Fitting an antibody to a bacterial cold-shock protein

Exposed aromatic rings surrounded by charged side chains make an awkward surface to bind. A partner has to cover the oily patches while accommodating lysines and carboxylates that are comfortable in water. That is the problem posed by our target, a bacterial cold-shock protein, and the binder facing it is an antibody Fv. All structures and binding effects described here come from computation, with nothing measured.

Target sequence: MAERETGTVKWFSNEKGYGFIVAEERDEDLFVHYSEIDADGFKSLEENDRVEFSVGHTDKGPNAQEVRVIG

Starting design: VH: QVQLVQSGAEVKKPGASVKVSCKASGYTSTYFAINWMRQAPGQGLEWMGWITSYGGRTTYADKFQGRVTFTLDTSISTAYMELSRLRSDDTAVYYCARADSYGDIIQPVLEIWGQGTLVTVSS VL: DVVMTQSPLSLPVTLGQPASISCRSSQSLRLTDGISLLHWYLQKPGQSPQLLIYLTSYRDSGVPDRFSGSGSGTDFTLKISRVEAEDVGVYYCMQLLDSSGTFGQGTKLEIK

Predicted starting complex, target first:
């Protein structure tokens, strides 16, 4: 089971389908793609949403995976 | 805390080149872009371009195309800006600034700036 | 290239009074509804520029809530609700896209 981290959505573009999260436990902002949003219905995030996620590692960098709004 | 520390002031003659370094400390991420700016005495800020850690891809502002080169040495967390064929109107403070990235996707915000490097070009 | 035009270029203000700085871009900076690629930086005397406001209206960490940003598309405003002595410096609006970045000319805020 992947460990879960928490953070706050910095910004998310519905038009581009991606954004960045300020992670509580990290110095870098984490990329999030809409396909990683774990929500019923419309996959979107709003600025300042409090979120829970796991961190993936790709050749492009770390990303937030299985992102769920918790606040 | 992430810091960007730039190399010291330089005095150059017209026609020479200068290489300014920008070293990151207190940061473990290798996914970033370094932007370069300059500010002539009493003038506003001017963007020169950027380099990404992902593939070392560069973009140069048209004004500097052909005279400026950005490089990265990721082994020592240091970016370099080299400006060639210097003229007196290249006298300025040169700044680096860092943005987090994901591959070629660069956050459009310059959160962390170096202290600046004065380059004086005089005959 | 995107041209960024600030007004005023010089802004003398009495301590405790509000201040307002305008920035206009030659083309739309819209990223999505309510968010444009427009940022505000402050350069205090003798210092490097520092981020104040990003993406039109979001304050950077540690920036006092007397600073606010607004606008959309091509017209943007930075407001200081009550000017303090530490607010002296030059304010720049800035856009940064994939292939170019542009600063406004700067607005020098002074206490009169």
């Amino acid at each position: 089971m992947a460990e879960r981290e928490t953070g706050t959505v910095k910004w998310f573009s519905n038009e581009k389908g991606y954004g960045f999260i300020v992670a509580e436990e990290r110095d870098e902002d984490l990329f999030v793609h809409y396909s990683e949003i774990d929500a019923d219905g419309f996959k979107s995030l709003e600025e300042n949403d409090r979120v829970e996620f796991s961190v993936g590692h790709t050749d492009k960098g770390p990303n937030a995976q299985e992102v769920r709004v918790i606040g | 805390q992430v810091q960007l520390v730039q190399s010291g002031a330089e005095v150059k003659k017209p026609g020479a080149s200068v290489k300014v370094s920008c070293k990151a400390s207190g940061y473990t991420s290798t996914y970033f872009a370094i932007n370069w700016m300059r500010q002539a005495p009493g003038q506003g800020l001017e963007w020169m371009g950027w380099i990404t850690s992902y593939g070392g891809r560069t973009t140069y502002a048209d004004k500097f195309q052909g005279r400026v080169t950005f490089t990265l040495d990721t082994s020592i967390s240091t970016a370099y800006m080299e400006l060639s064929r210097l003229r007196s109107d290249d006298t300025a403070v040169y700044y680096c600034a860092r943005a987090d990235s994901y591959g070629d996707i660069i956050q459009p915000v310059l959160e962390i700036w170096g202290q600046g490097t004065l380059v004086t070009v005089s005959s | 290239d995107v041209v960024m035009t600030q007004s005023p270029l010089s802004l003398p203000v009495t301590l405790g009074q509000p201040a307002s700085i305008s920035c206009r871009s030659s083309q739309s900076l819209r990223l999505t509804d309510g968010i444009s690629l427009l940022h505000w930086y402050l350069q205090k005397p003798g210092q490097s520029p520092q981020l104040l406001i990003y993406l039109t209206s979001y304050r950077d960490s540690g920036v006092p809530d007397r600073f606010s940003g607004s606008g959309s598309g091509t017209d943007f405003t930075l407001k200081i609700s009550r000017v303090e002595a530490e607010d002296v410096g030059v304010y720049y609006c800035m856009q940064l896209l994939d292939s170019s970045g542009t600063f406004g000319q700067g607005t020098k805020l002074e206490i009169k």

HC and LC mark the antibody's heavy and light chains, and numbering runs sequentially along each chain. Every mutant is made from and compared with the current lead, which is initially the starting design.

The first mutant, HC Gly103→Val in CDR-H3, has far weaker predicted binding. The glycine forms a backbone-to-backbone hydrogen bond with target Lys60. The mutant cannot be placed reliably on the target, so the cause is an inference: a branched side chain may obstruct that close approach or disfavor the loop shape that glycine allows.

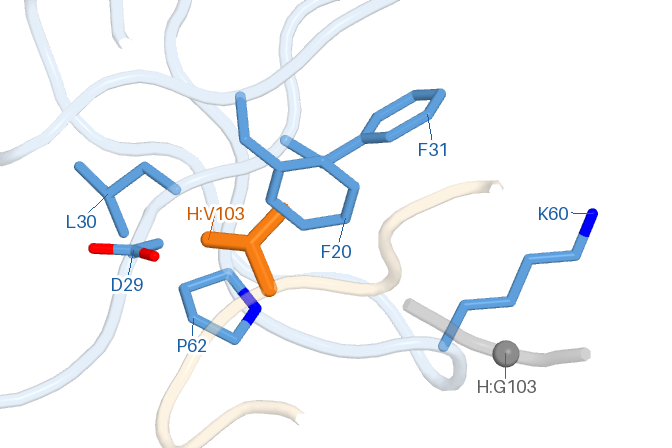
HC Gly103→Val is overlaid on the lead's pose near target Phe31, Lys60 and Pro62, with the old residue gray, the new one orange and the target's residues blue. The close-ups each come from a single predicted structure, whose polar contacts are dashed; the discussion ignores those that don't recur across predictions.

With HC Gln107→Ile, further along CDR-H3, predicted binding is much weaker. Glutamine hydrogen-bonds to target Lys10, Trp11 and Asp29 while resting against Phe20. Its amide can both donate and accept hydrogen bonds, and isoleucine's side chain can do neither. That probably explains the loss, although no dependable bound structure emerges.

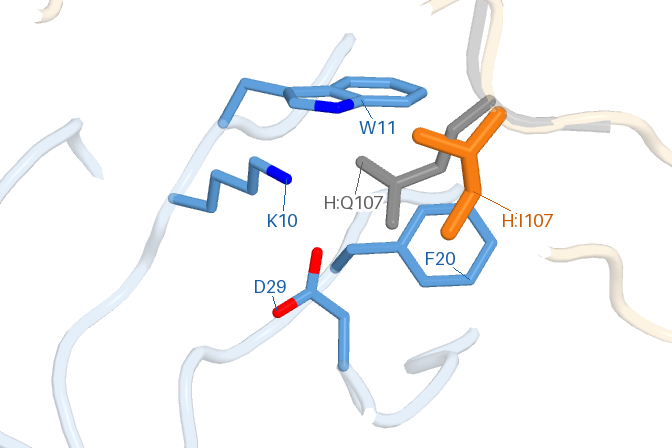
HC Gln107→Ile is shown with target Lys10, Trp11, Phe20 and Asp29.

HC Gln107→Thr also makes predicted binding far weaker, and its contacts are uncertain. Threonine can form hydrogen bonds, but its hydroxyl sits close to the backbone and may fall short of glutamine's partners.

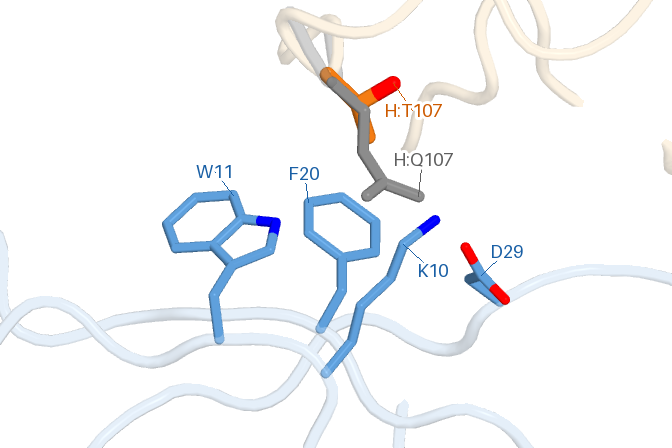
HC Gln107→Thr is overlaid on the lead's pose beside target Lys10, Trp11 and Asp29.

In CDR-H1, HC Tyr31→Asp gives much weaker predicted binding. The tyrosine lies against target Lys60, Gly61 and Pro62, a stretch well suited to a broad, flat ring. The mutant has no trustworthy placement, but a small carboxylate would presumably cover little of this surface.

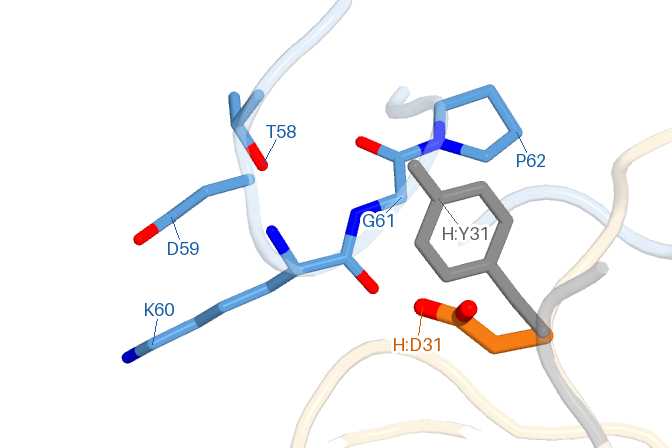
HC Tyr31→Asp is superimposed on the lead's pose near target Lys60, Gly61 and Pro62.

Predicted binding is far weaker for HC Gln107→Asp. Its bound geometry is unresolved, though aspartate would shorten the side chain and bring negative charge toward target Asp29, where glutamine offers a hydrogen bond. Any attraction to target Lys10 seems insufficient to compensate.

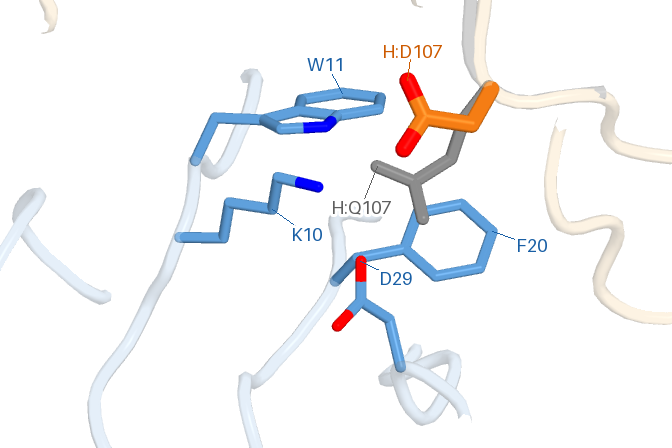
HC Gln107→Asp is laid onto the lead's pose among target Lys10, Trp11, Phe20 and Asp29.

Combining HC Tyr31→Glu with HC Tyr102→Thr leaves predicted binding much weaker. HC Tyr102, in CDR-H3, contacts target Phe31 and the run from Lys60 to Asn63, and hydrogen-bonds to Thr58. The pair thus strips both rings from the same stretch of target. No reliable complex results, and the loss cannot be divided between the edits.

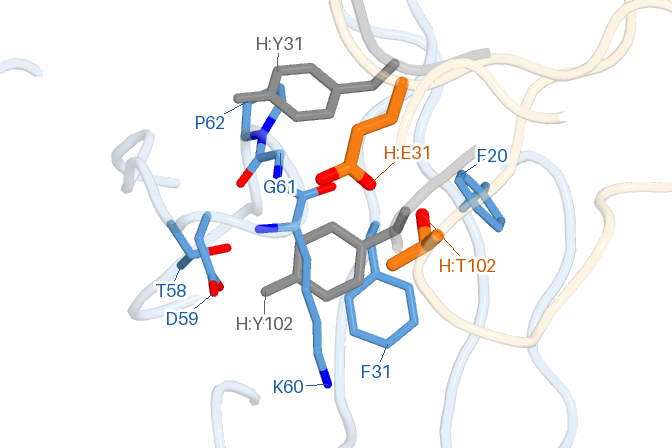
HC Tyr31→Glu and Tyr102→Thr are overlaid on the lead's pose near target Phe31, Thr58, Lys60 and Pro62.

The next mutant pairs HC Gly26→His with HC Gln107→Trp, and predicted binding is far weaker. The CDR-H1 glycine only grazes target Asp27, whereas the glutamine holds a polar network that a bulky indole could disrupt. The other substitutions at HC 107 make tryptophan the likelier cause, but the new contacts are unknown and histidine is not tested alone.

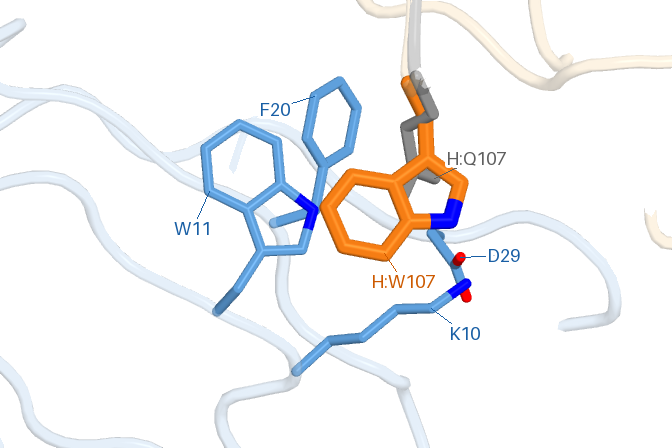
HC Gln107→Trp is superimposed on the lead's pose beside target Lys10, Trp11, Phe20 and Asp29.

HC Tyr31→Lys produces much weaker predicted binding, again without a credible bound arrangement. Since either charge fares badly here, the likely issue is loss of the ring against target Lys60, Gly61 and Pro62.

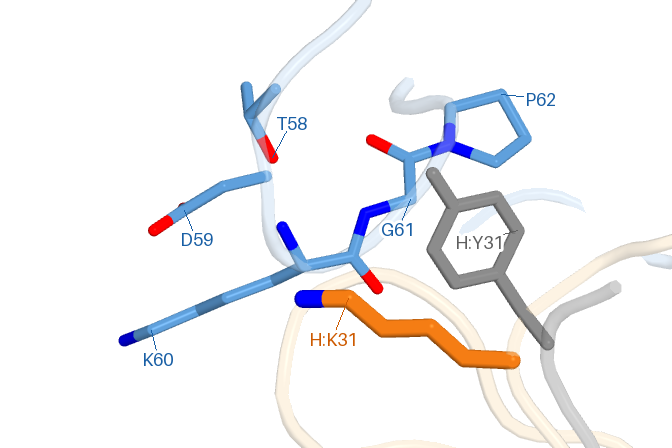
HC Tyr31→Lys is laid onto the lead's pose near target Asp59, Lys60 and Pro62.

With LC Ile35→Lys and LC Tyr58→Leu together, predicted binding is stronger. The CDR-L1 isoleucine has no consistent target contact, but lysine forms a salt bridge with target Glu47 and a hydrogen bond to the backbone of Phe12. In CDR-L2, leucine keeps the tyrosine's contact with target Glu47. Elsewhere, LC Thr32 gains hydrogen bonds to target Glu15, and HC Pro108 meets target Trp11 as LC Leu31 leaves it. The new charge pair is a plausible source of the gain, though neither edit is isolated. Both carry forward in the current lead.

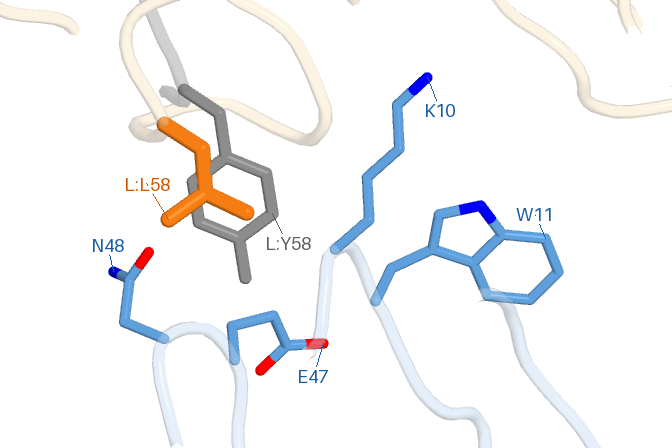
LC Tyr58→Leu is shown with target Lys10, Trp11, Glu47 and Asn48.

HC Tyr102→Trp leaves predicted binding about the same. Tryptophan covers much of the same surface, including target Phe20 and Phe31, and trades the hydrogen bond to Thr58 for bonds to the backbone of Gly61 and Pro62. Some recently gained contacts elsewhere drop away, and the edit is not kept.

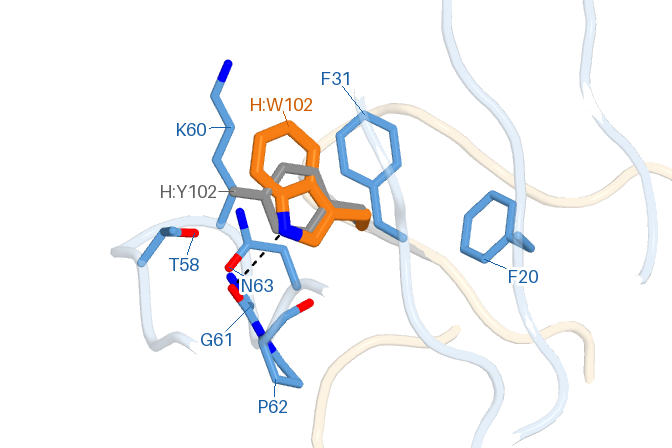
HC Tyr102→Trp appears among target Phe20, Phe31, Thr58, Gly61 and Pro62.

Predicted binding is also essentially unchanged by HC Tyr102→Phe. The ring still meets target Phe31 and Lys60 through Asn63, while the Phe20 contact and Thr58 hydrogen bond disappear. New hydrogen bonds elsewhere may compensate, but the two aromatic swaps suggest that the ring matters more than the hydroxyl. The current lead retains tyrosine.

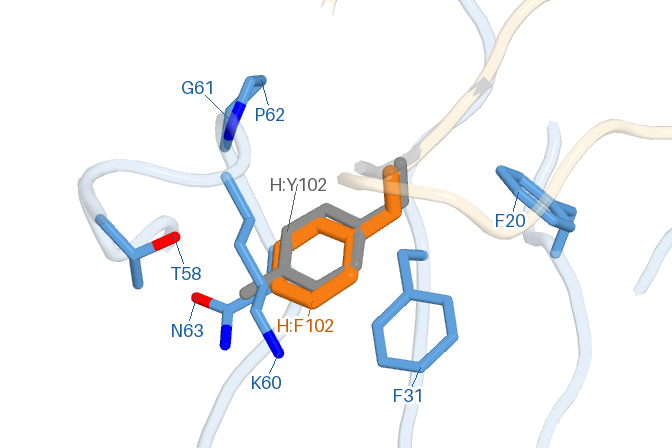
HC Tyr102→Phe is shown beside target Phe31, Thr58, Lys60 and Pro62.

HC Val109→Phe, in CDR-H3, makes predicted binding stronger. Valine hardly reaches target Lys10, whereas phenylalanine lies against both Lys10 and Trp11. A larger ring suits the lysine's hydrocarbon stem and the exposed indole. This apparently outweighs losing the HC Pro108 contact with target Trp11 and the LC Thr32 hydrogen bonds to target Glu15. The mutant becomes the current lead.

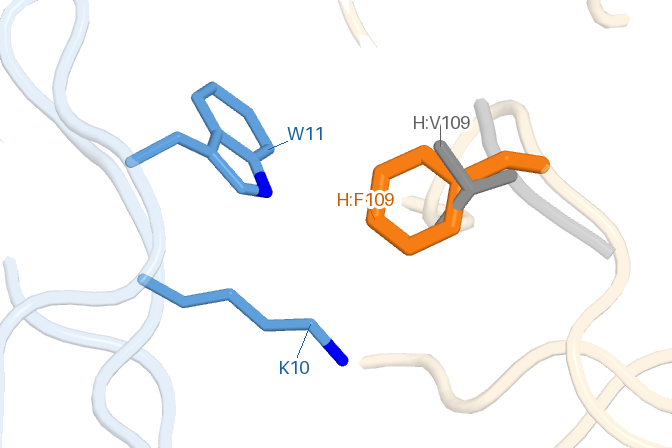
HC Val109→Phe is shown with target Lys10 and Trp11.

In CDR-L1, LC Thr32→Ser has little effect on predicted binding. Threonine touches target Ser13, while serine hydrogen-bonds to Glu15, and neighboring LC Asp33 gains bonds to target Ser13 and Asn14. These additions bring no clear benefit, perhaps because they merely replace bonds to water. Threonine stays.

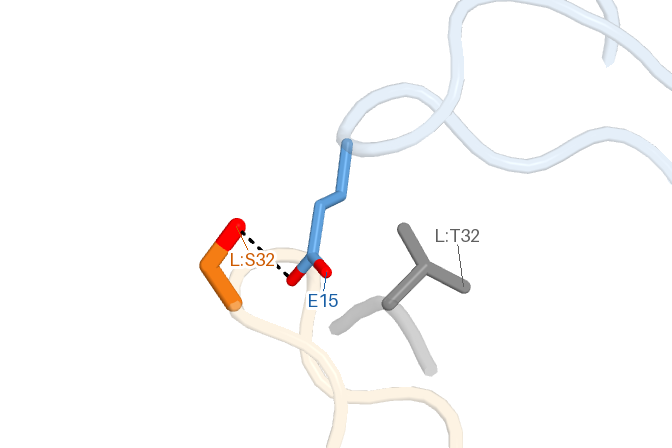
LC Thr32→Ser is shown near target Glu15, with the lead laid onto the mutant's pose.

Pairing HC Phe109→Val with the framework edit LC Tyr54→Phe leaves predicted binding roughly level. Valine gives up close contact with target Lys10 and Trp11, but LC Phe54 touches both, where tyrosine meets only Lys10. One ring may be standing in for the other, though the LC edit is not tested alone. Neither edit is adopted.

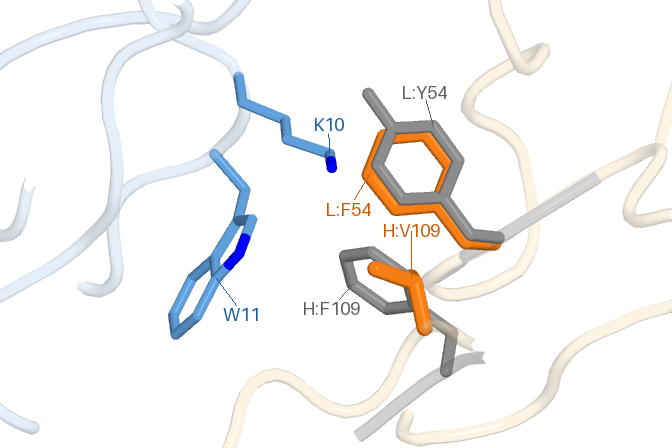
HC Phe109→Val and LC Tyr54→Phe appear beside target Lys10 and Trp11.

For HC Ile105→Met in CDR-H3, predicted binding is weaker. Isoleucine sits against target Tyr18, Phe20 and Phe31. Methionine keeps Tyr18 and Phe31 but loses Phe20, and several contacts shift elsewhere. A compact, branched side chain probably fits this aromatic cluster better than a flexible one, and isoleucine is retained.

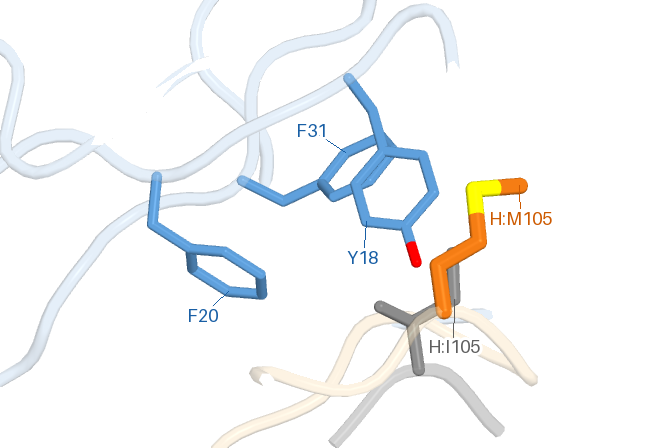
HC Ile105→Met is shown against target Tyr18, Phe20 and Phe31.

In the same loop, HC Asp100→Val gives stronger predicted binding. Aspartate touches target Glu28 and hydrogen-bonds to the backbone of Asp29, but also puts its negative charge near that residue's carboxylate. Valine instead contacts target Phe20, while HC Val2 picks up target Glu28. Relief of repulsion and added nonpolar contact seem worth more than the lost hydrogen bond. This mutant is now the current lead.

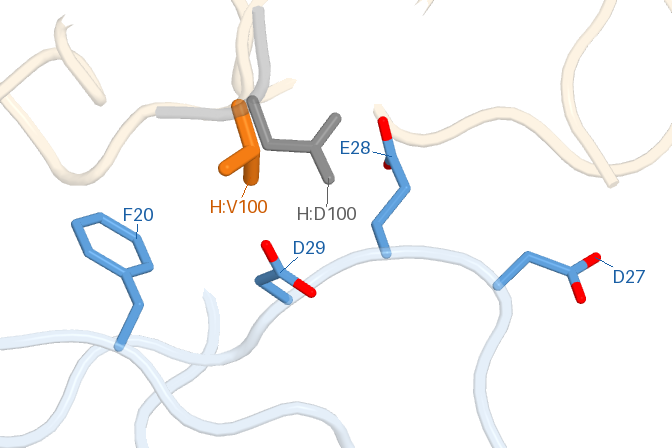
HC Asp100→Val appears with target Phe20, Asp27, Glu28 and Asp29.

At the base of CDR-H3, HC Arg98→Lys leaves predicted binding about where it is. Both residues form a salt bridge with target Glu28, suggesting that either positive group serves. The HC Val2 contact with that glutamate is lost, and arginine stays.

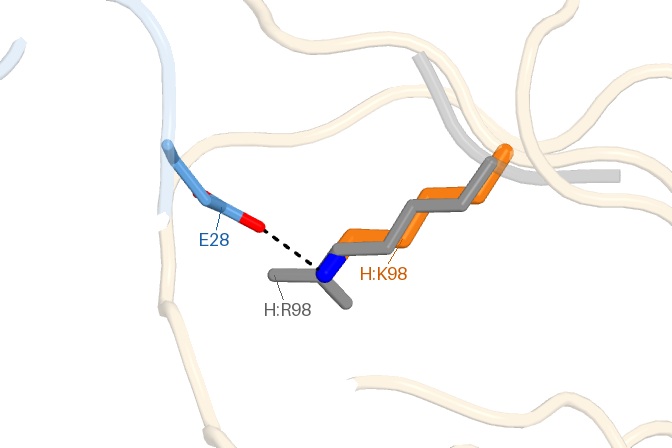
HC Arg98→Lys is shown beside target Glu28.

The best design overall carries HC Asp100→Val, HC Val109→Phe, LC Ile35→Lys and LC Tyr58→Leu. Its predicted binding is far stronger than the starting design's, and its interface is modelled with confidence.

Final design: VH: QVQLVQSGAEVKKPGASVKVSCKASGYTSTYFAINWMRQAPGQGLEWMGWITSYGGRTTYADKFQGRVTFTLDTSISTAYMELSRLRSDDTAVYYCARAVSYGDIIQPFLEIWGQGTLVTVSS VL: DVVMTQSPLSLPVTLGQPASISCRSSQSLRLTDGKSLLHWYLQKPGQSPQLLIYLTSLRDSGVPDRFSGSGSGTDFTLKISRVEAEDVGVYYCMQLLDSSGTFGQGTKLEIK

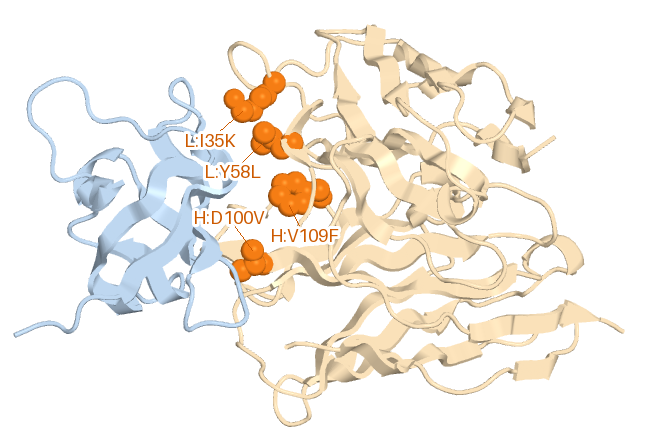
The whole final complex shows the target in pale blue and the binder in pale orange, with side chains that differ from the start as orange spheres.

Against this target, the predictions favor close nonpolar cover of the exposed rings. That means branched side chains at HC 100 and 105 for the target's Tyr18, Phe20 and Phe31 cluster, and phenylalanine at HC 109 for target Lys10 and Trp11. The target stretch from Lys60 to Pro62 is best served by tyrosine at HC 31, an aromatic ring at HC 102 and glycine at HC 103.

Among polar contacts, the predictions favor glutamine at HC 107, a positive residue at HC 98 facing target Glu28, and LC Lys35 together with LC Leu58 beside target Glu47. They argue against a charge replacing the ring at HC 31, bulk at HC 103, methionine at HC 105, loss of the amide at HC 107, and an acid at HC 100 near target Asp29. Extra hydrogen bonds around target Ser13 to Glu15 offer little predicted gain by themselves.